Side-chain mutations in a minibinder against a Frankia NUDIX hydrolase

The starting design was a 63-residue minibinder, three helices and a short strand, modelled against the strands and loops of a NUDIX hydrolase from an unclassified Frankia. All structures and binding effects described here were computed, not measured.

Target sequence: MTVSRCAGGSRRSPTSWRRPGRAGDRMVMAGRQQCERKMCGSGGASVAGQQSGDSVRLAARVVLLHTSGAVLLQLHGGPHEPHWACPGGGIEPGEDPLAAARRELLEETGRDDEPGDQLWEWRHRFFFAGEPVTQHETYFLARTASRHVPRHLPDPEDGIVLRAWLTTGEIRRLAEPVWPPDLPDLVDRLG

Starting design: MKKEKKKRKRRKRYEFQIRKILEPIYEMGADTEEELLSKIEPTEETREIFEEVLKEVIEKYKK

Here is the predicted structure of the unmutated complex.
């Protein structure tokens, strides 16, 4: 049951995308921007609903759920805002979200679990290099009976510090933000 | 010189982050090194730091 691979992660999206916009909805970035909407006056982007002007990044992630109830999370601990996230990353041109989730799981963890049901979508905003970025994430479920993560040399620039198998109770006790913030509640609903 | 200072800062940041993860998990019931290692895995870059911190956490909370 051991899989021995780990992708370099999502140091940046390889998608060709532009960032002309502003923050609107939720800020996840250095400086602990408020998650409240109600933009600064420089655009009022989120009040217009879809007129944010932000560059948009599409991502897909895998909720890898172990039979114990634990999920695999990775701590991204760069010099800016550290956070926990499920394995995943940007969707490439021409790639559907399920294929991206499968690819990113393999690249980041070396695991080839097959993602199945789509679970939820999550849209959030954060600042990157002073510019707001809107990221739309699609989540897929994969179930496993093995917690082994293969040895791998991830790209150091990805800033992955640890991988952890955490139950929803443990996730609620984490000091660093989790993406999405209500992940433990969402996972609890899976039963 | 600048590269060395940057590497030292990164190492200290990782050490702090790893400790913040291991202590709560140990306090929740993981009372052996093997049990902690069943939940947490370092990357190759952070392995040495992880092992140092793990030893400290286990020693600090030894039964």
């Amino acid at each position: 049951m051991t899989v021995s691979r780990c992708a370099g992660g999502s140091r940046r999206s390889p998608t060709s995308w532009r960032r002309p916009g502003r923050a609107g909805d939720r800020m996840v970035m250095a400086g602990r921007q408020q998650c409240e909407r109600k933009m600064c006056g420089s655009g009022g982007a989120s009040v217009a609903g879809q007129q944010s002007g932000d560059s948009v990044r599409l991502a897909a992630r895998v909720v890898l759920l172990h039979t114990s109830g634990a999920v695999l999370l990775q701590l991204h601990g760069g010099p800016h805002e550290p956070h926990w996230a499920c394995p995943g990353g940007g969707i490439e041109p021409g790639e559907d979200p399920l294929a991206a989730a499968r690819r990113e799981l393999l690249e980041e963890t070396g695991r080839d679990d097959e993602p199945g049901d789509q679970l939820w979508e999550w849209r959030h905003r954060f600042f990157f290099a002073g510019e707001p970025v809107t990221q739309h994430e699609t989540y897929f479920l994969a179930r496993t009976a093995s917690r082994h993560v293969p040895r791998h040399l991830p790209d150091p620039e990805d800033g992955i510090v640890l991988r952890a198998w955490l139950t929803t109770g443990e996730i609620r006790r984490l000091a660093e933000p989790v993406w999405p913030p209500d992940l433990p509640d969402l996972v609890d609903r899976l039963g | 010189m600048k590269k060395e200072k940057k590497k030292r800062k990164r190492r200290k940041r990782y050490e702090f982050q790893i400790r913040k993860i291991l202590e709560p998990i140990y306090e929740m019931g993981a009372d052996t090194e093997e049990e902690l290692l069943s939940k947490i895995e370092p990357t190759e870059e952070t392995r040495e730091i992880f092992e140092e911190v793990l030893k400290e956490v286990i020693e600090k909370y030894k039964k």

The binder was held along a target strand by backbone hydrogen bonds, from its K39 to target W165 and from its E41 to target R163. Beside these, binder Y14, I18, I21, I40 and F50 covered a hydrophobic patch formed by target W84, V161 and L162. Binder R13 and Q17 lay against the target's G77–P79 loop, while binder K20, K39 and E44 formed salt bridges with target E176, E170 and R151, respectively. This design was the initial reference, the term used for the best design so far, from which each mutant was made and with which it was compared.

1. E41F made predicted binding much weaker. The glutamate, in the binder's strand, had paired with target R163 through its backbone, whereas the mutant could not be placed reliably on the target. Phenylalanine has the same backbone groups, so the cause may have been the added ring or the loss of polarity.

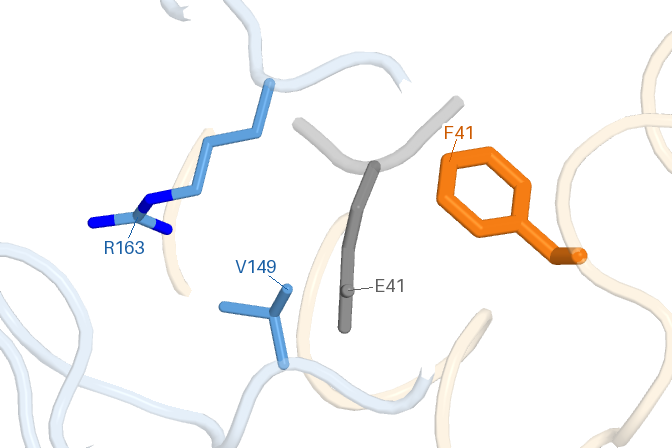
E41F is overlaid on the earlier pose near target V149 and R163, with the old side chain gray, the new one orange and target residues blue. Here and below, any dashes link polar atoms that lie close in one sampled model; the text goes by what most predictions agree on, which may be fewer bonds.

2. With R13T+I40Q, predicted affinity fell sharply. Binder R13 had hydrogen-bonded to the backbone of target G77 and rested against G78 and P79, while binder I40 had covered target L162. No dependable binding mode remained. A polar glutamine plausibly suited the hydrophobic patch poorly, but the two mutations' effects could not be separated.

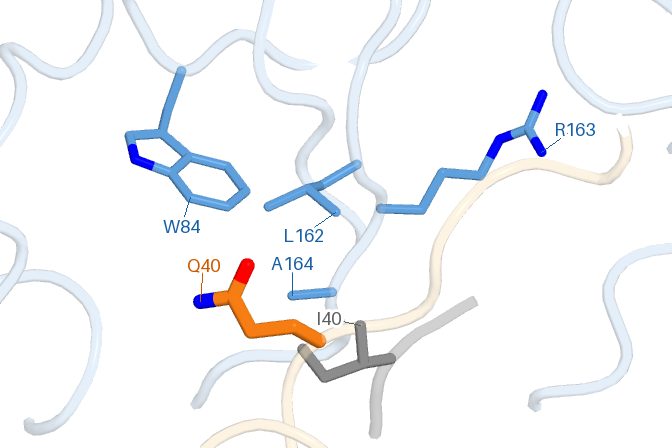
I40Q is shown with target W84, L162, R163 and A164.

3. E41L was predicted to diminish binding greatly. The backbone pairing with target R163 gave way to an uncertain placement of the whole binder. Since an aliphatic side chain fared like phenylalanine, lost polarity seemed a likelier explanation than the ring.

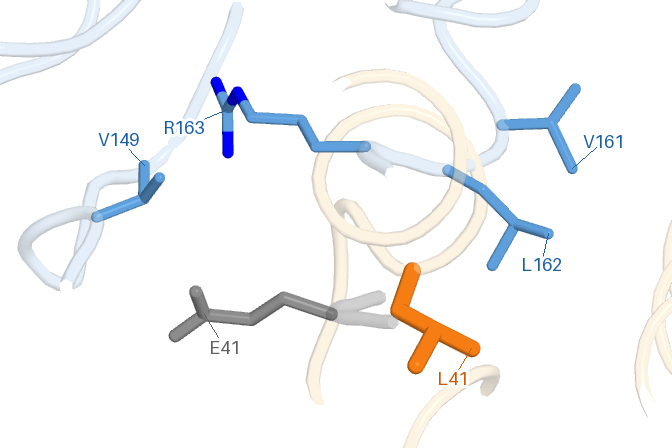
E41L is overlaid on the earlier pose beside target V149, V161, L162 and R163.

4. R13N left predicted affinity about the same. Asparagine, on the binder's first helix, only grazed target G78, giving up the arginine's hydrogen bond to target G77 and its packing along that loop. These contacts thus appeared dispensable, which cast suspicion on I40Q in the second mutant, although threonine was not tested alone. The reference kept R13.

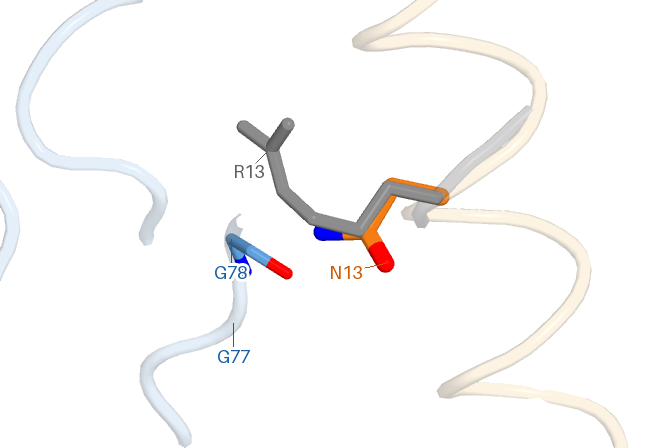
R13N is shown near target G77 and G78, with the old binder laid onto the new pose.

5. The modelled interaction became far weaker with E41W. Where glutamate had supported the pairing with target R163, tryptophan yielded no trustworthy arrangement of the complex. Its large, mostly nonpolar indole added to the impression that this strand position did not tolerate hydrophobic bulk.

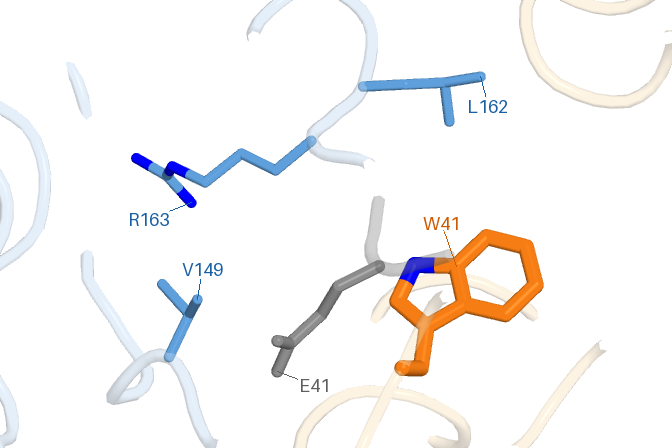
E41W is overlaid on the earlier pose next to target V149, L162 and R163.

6. Predicted binding became far stronger with E41H. Histidine kept the backbone bond to target R163 and added packing against target V149. Elsewhere, binder S38 gained a hydrogen bond to target R147, while binder E44 and F50 lost their packing against target L153 and L162, respectively. The compact imidazole may have offered a packing surface while remaining more polar than phenylalanine, leucine or tryptophan. This mutant became the reference.

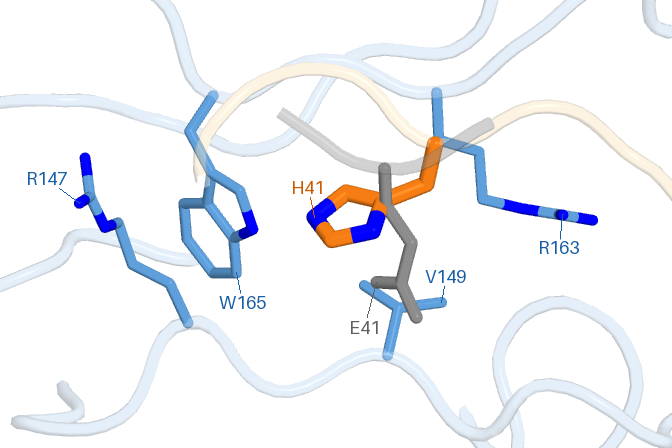
E41H is shown among target R147, V149, R163 and W165.

7. E44P had little effect on predicted binding. In the reference, this residue of the binder's third helix made a backbone hydrogen bond to target D155. Proline, which has no amide hydrogen to donate, merely brushed target H152 and L153. The bond apparently contributed little, and the mutation was not retained.

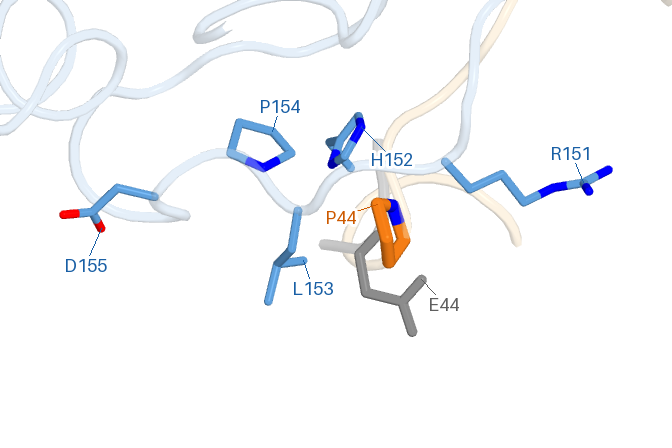
E44P is shown alongside the target stretch from R151 to D155.

8. Predicted affinity held roughly steady with K39S. Serine, in the binder's second helix, preserved the backbone bond to target W165 but exchanged the salt bridge with target E170 for a hydrogen bond to target R147. Either one polar contact offset the other, or the backbone bond mattered more than both. K39 stayed in the reference.

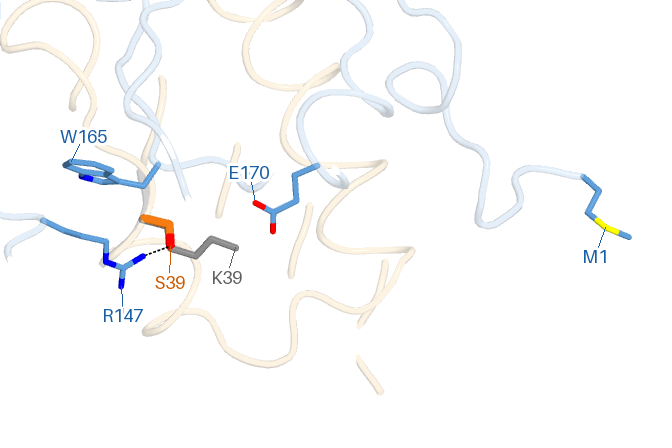
K39S is shown with target R147, W165 and E170.

9. I21L was predicted to boost binding. From the binder's first helix, isoleucine had touched target L75, W84 and L162, and leucine retained only W84 and L162. The contacts therefore did not explain the gain, though leucine's greater helix propensity or its different branching may have helped. I21L joined E41H in the reference.

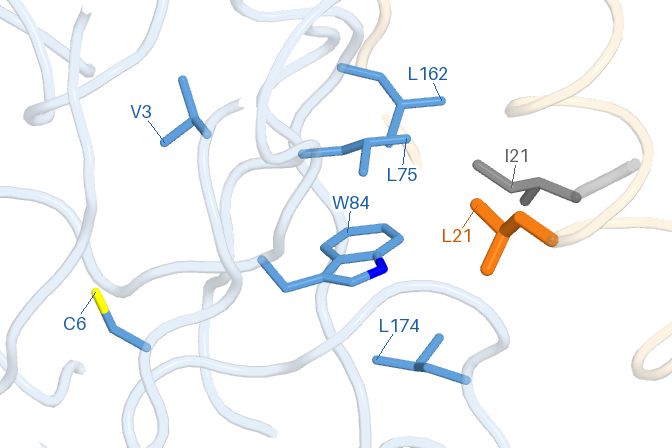
I21L is shown with target L75, W84, L162 and L174.

10. P42R+E44Q caused a steep fall in predicted affinity. Binder P42 had only skimmed target V161 and L162, and binder E44 had scarcely reached target R151, yet the mutant had no reliable position on the target. Because position 44 had accepted proline, a reasonable inference was that the rigid P42 shaped the binder's strand, but neither mutation was isolated.

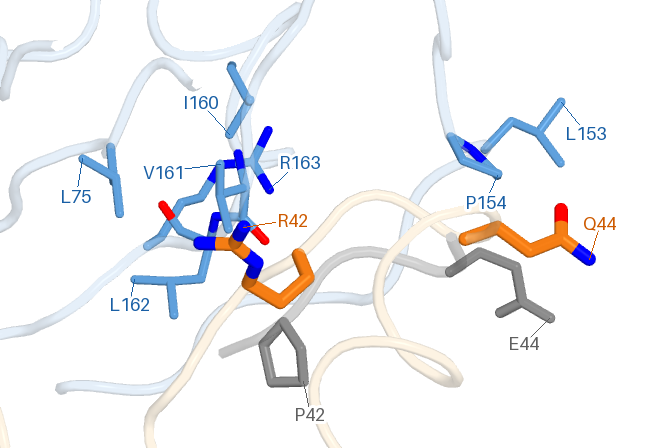
P42R+E44Q is overlaid on the earlier pose near target L153, P154 and I160 through R163.

11. The modelled interaction was essentially unchanged by S38D+T43R. Binder D38 turned the hydrogen bond with target R147 into a salt bridge. In the binder's loop, R43 kept threonine's contact with target I160 and added packing against D155 and V161, salt bridges to D155 and D158, and a backbone bond to V161. Binder I40 also reached target A164. The cost of desolvating and ordering charged groups may have cancelled these additions, and neither mutation was kept.

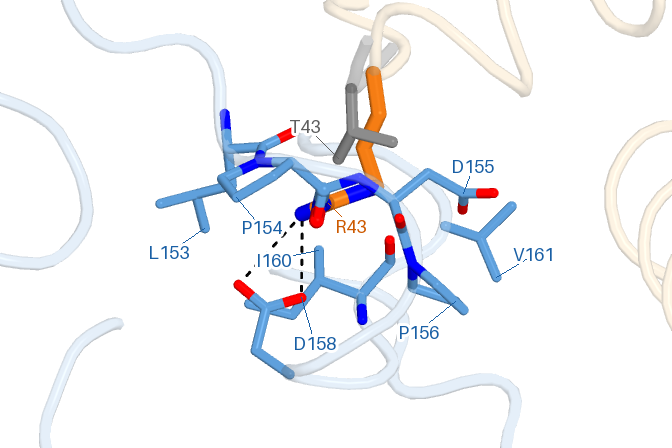
T43R is shown with target D155, D158, I160 and V161.

12. Predicted binding was weaker with Q17A. Glutamine had extended from the binder's first helix to lie against target G77, whereas alanine made only marginal contact with target L75. A methyl group was probably too short to cover the backbone that glycine leaves exposed, and the mutant was set aside.

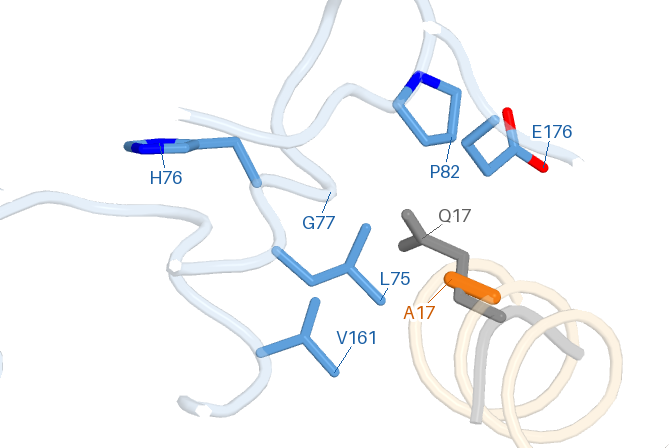
Q17A is shown with target L75, G77, P82 and E176.

13. E44R made no appreciable difference to predicted affinity. A faint contact with target R151 was replaced by a backbone hydrogen bond to target D155, and binder M28 came to rest against target R173. Tolerance of a charge reversal suggested that the starting design's salt bridge here was not a requirement. The reference was unchanged.

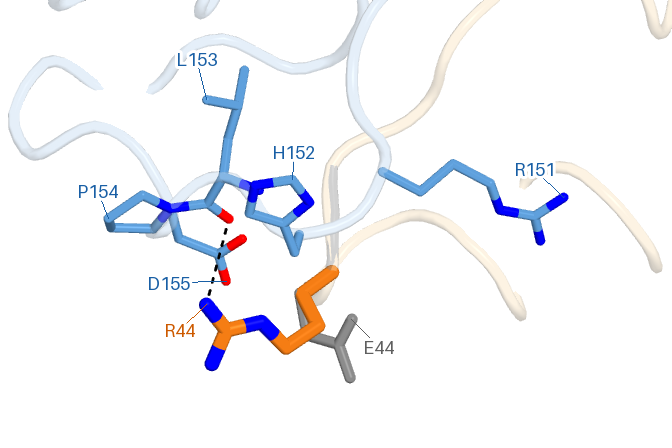
E44R is shown beside target residues R151 through D155.

14. Y14N+K39D lowered predicted affinity. Binder N14 still touched target V161, and binder D39 kept the backbone bond to target W165, packed against it, and bridged to target R147 instead of E170. Binder K20 and F50 gained contacts with target E176 and L162, respectively, but binder S38 and H41 lost their hydrogen bonds to target R147. The aspartate may have competed for that arginine, or the tyrosine ring may have been missed on the hydrophobic patch. Neither mutation was carried forward.

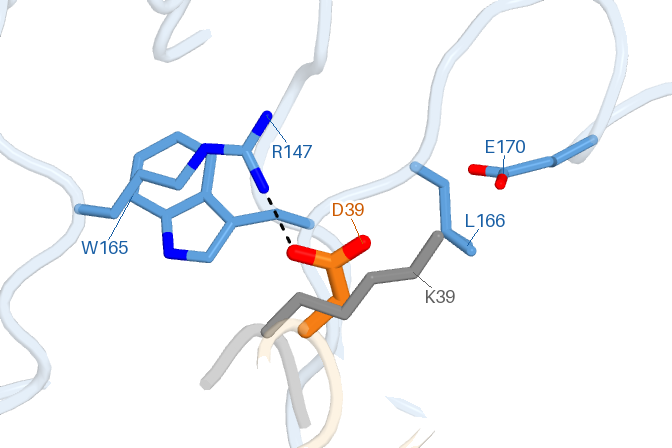
K39D is shown with target R147, W165, L166 and E170.

15. With D31S+E44I, predicted binding stayed much as it was. Serine removed a negative charge from a binder loop near target E170, and isoleucine traded a glancing contact with target R151 for a backbone bond to target D155. Binder I18, I25 and M28 gained packing against target L162, E170 and R173, respectively. The repulsion was perhaps mild to begin with, and the pair was not adopted.

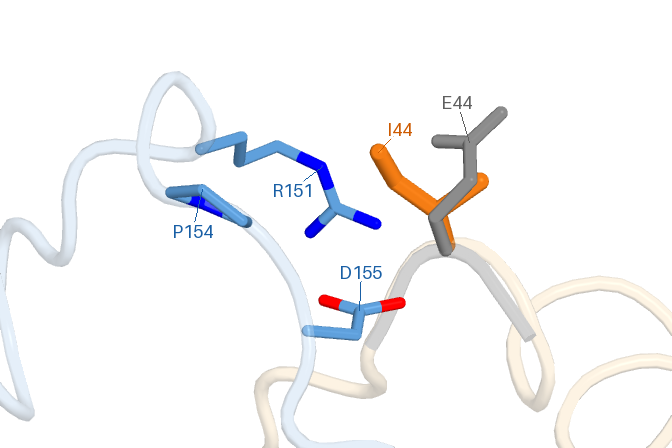
E44I is shown near target R151, P154 and D155.

16. E45H left the modelled interaction at about the same strength. The glutamate, in the binder's third helix, had no persistent partner on the target, and histidine hardly reached target I160. The position seemed too peripheral to matter much, and E45 remained.

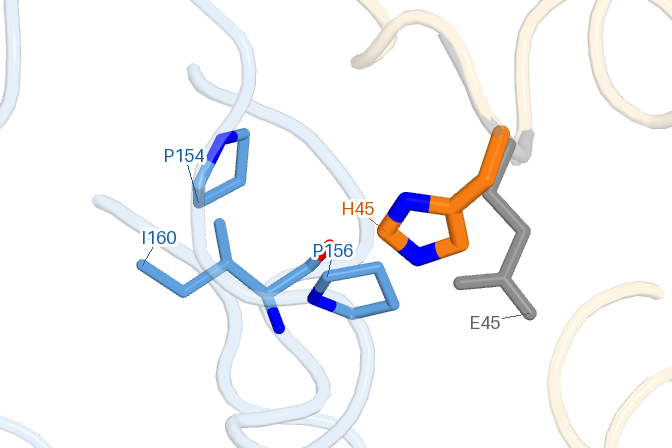
E45H is shown with target P154, P156 and I160.

17. Predicted affinity dropped markedly with P42Y+T43W. Binder P42 had lightly touched target V161 and L162, and binder T43 had leaned on target I160, but the mutant could not be positioned with any certainty. Adjacent aromatic rings may have crowded the target strand. Loss of the proline, shared with P42R+E44Q, was another possible cause.

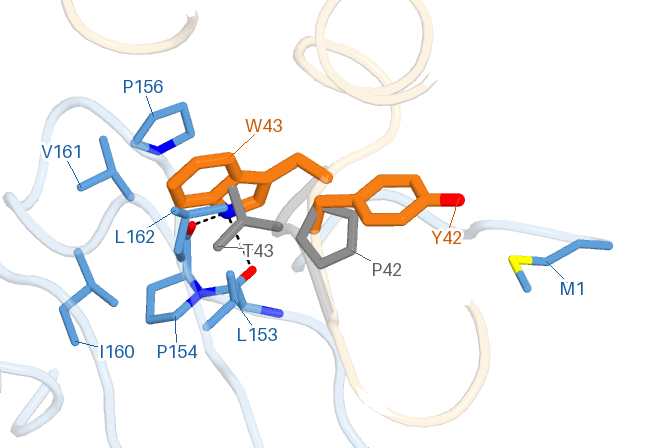
P42Y+T43W is shown with target L153, P154, P156, I160, V161 and L162.

18. Predicted affinity rose with Q17L+I25L, both in the binder's first helix. L17 kept the contact with target G77 and extended it to target P82 and E176. L25 settled against target E170, where isoleucine had made no lasting contact, and binder K20 regained its salt bridge with target E176. Broader packing along the helix probably helped, although neither leucine could be credited alone. Both entered the reference.

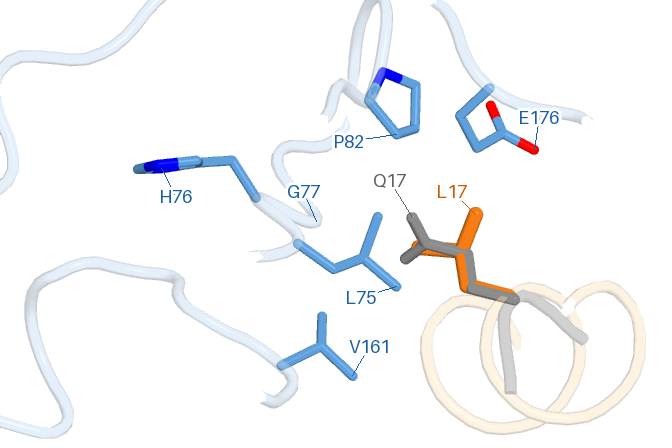
Q17L is shown with target L75, G77, P82 and E176.

The best design overall was Q17L+I21L+I25L+E41H. Its interface was modelled with confidence, and its predicted binding was far stronger than that of the starting design.

Final design: MKKEKKKRKRRKRYEFLIRKLLEPLYEMGADTEEELLSKIHPTEETREIFEEVLKEVIEKYKK

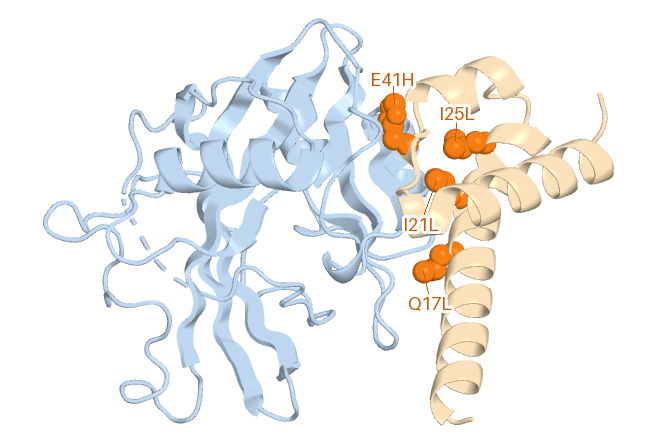
The whole final complex is shown with the target pale blue, the binder pale orange and the side chains that differ from the start as orange spheres.

The predictions favored a binder that paired its backbone with target W165 and R163 through positions 39 and 41 and covered the neighboring hydrophobic patch. Binder position 41 did best with histidine, a polar ring able to lie against target V149. Along the first helix, they favored leucine at 21, over target W84 and L162, and a side chain at 17 long enough to reach target G77, with leucines at 17 and 25 succeeding as a pair. Binder Y14, I40 and P42 appeared worth preserving as aromatic, aliphatic and rigid residues, respectively, though that evidence came only from double mutants.

The predictions disfavored phenylalanine, leucine or tryptophan at binder position 41, alanine at 17, and the combinations that made 40 polar, replaced the proline at 42, or joined asparagine at 14 with aspartate at 39. Single substitutions at binder positions 13, 39, 44 and 45 changed little, and extra salt bridges from 38 and 43 brought no clear gain in predicted affinity.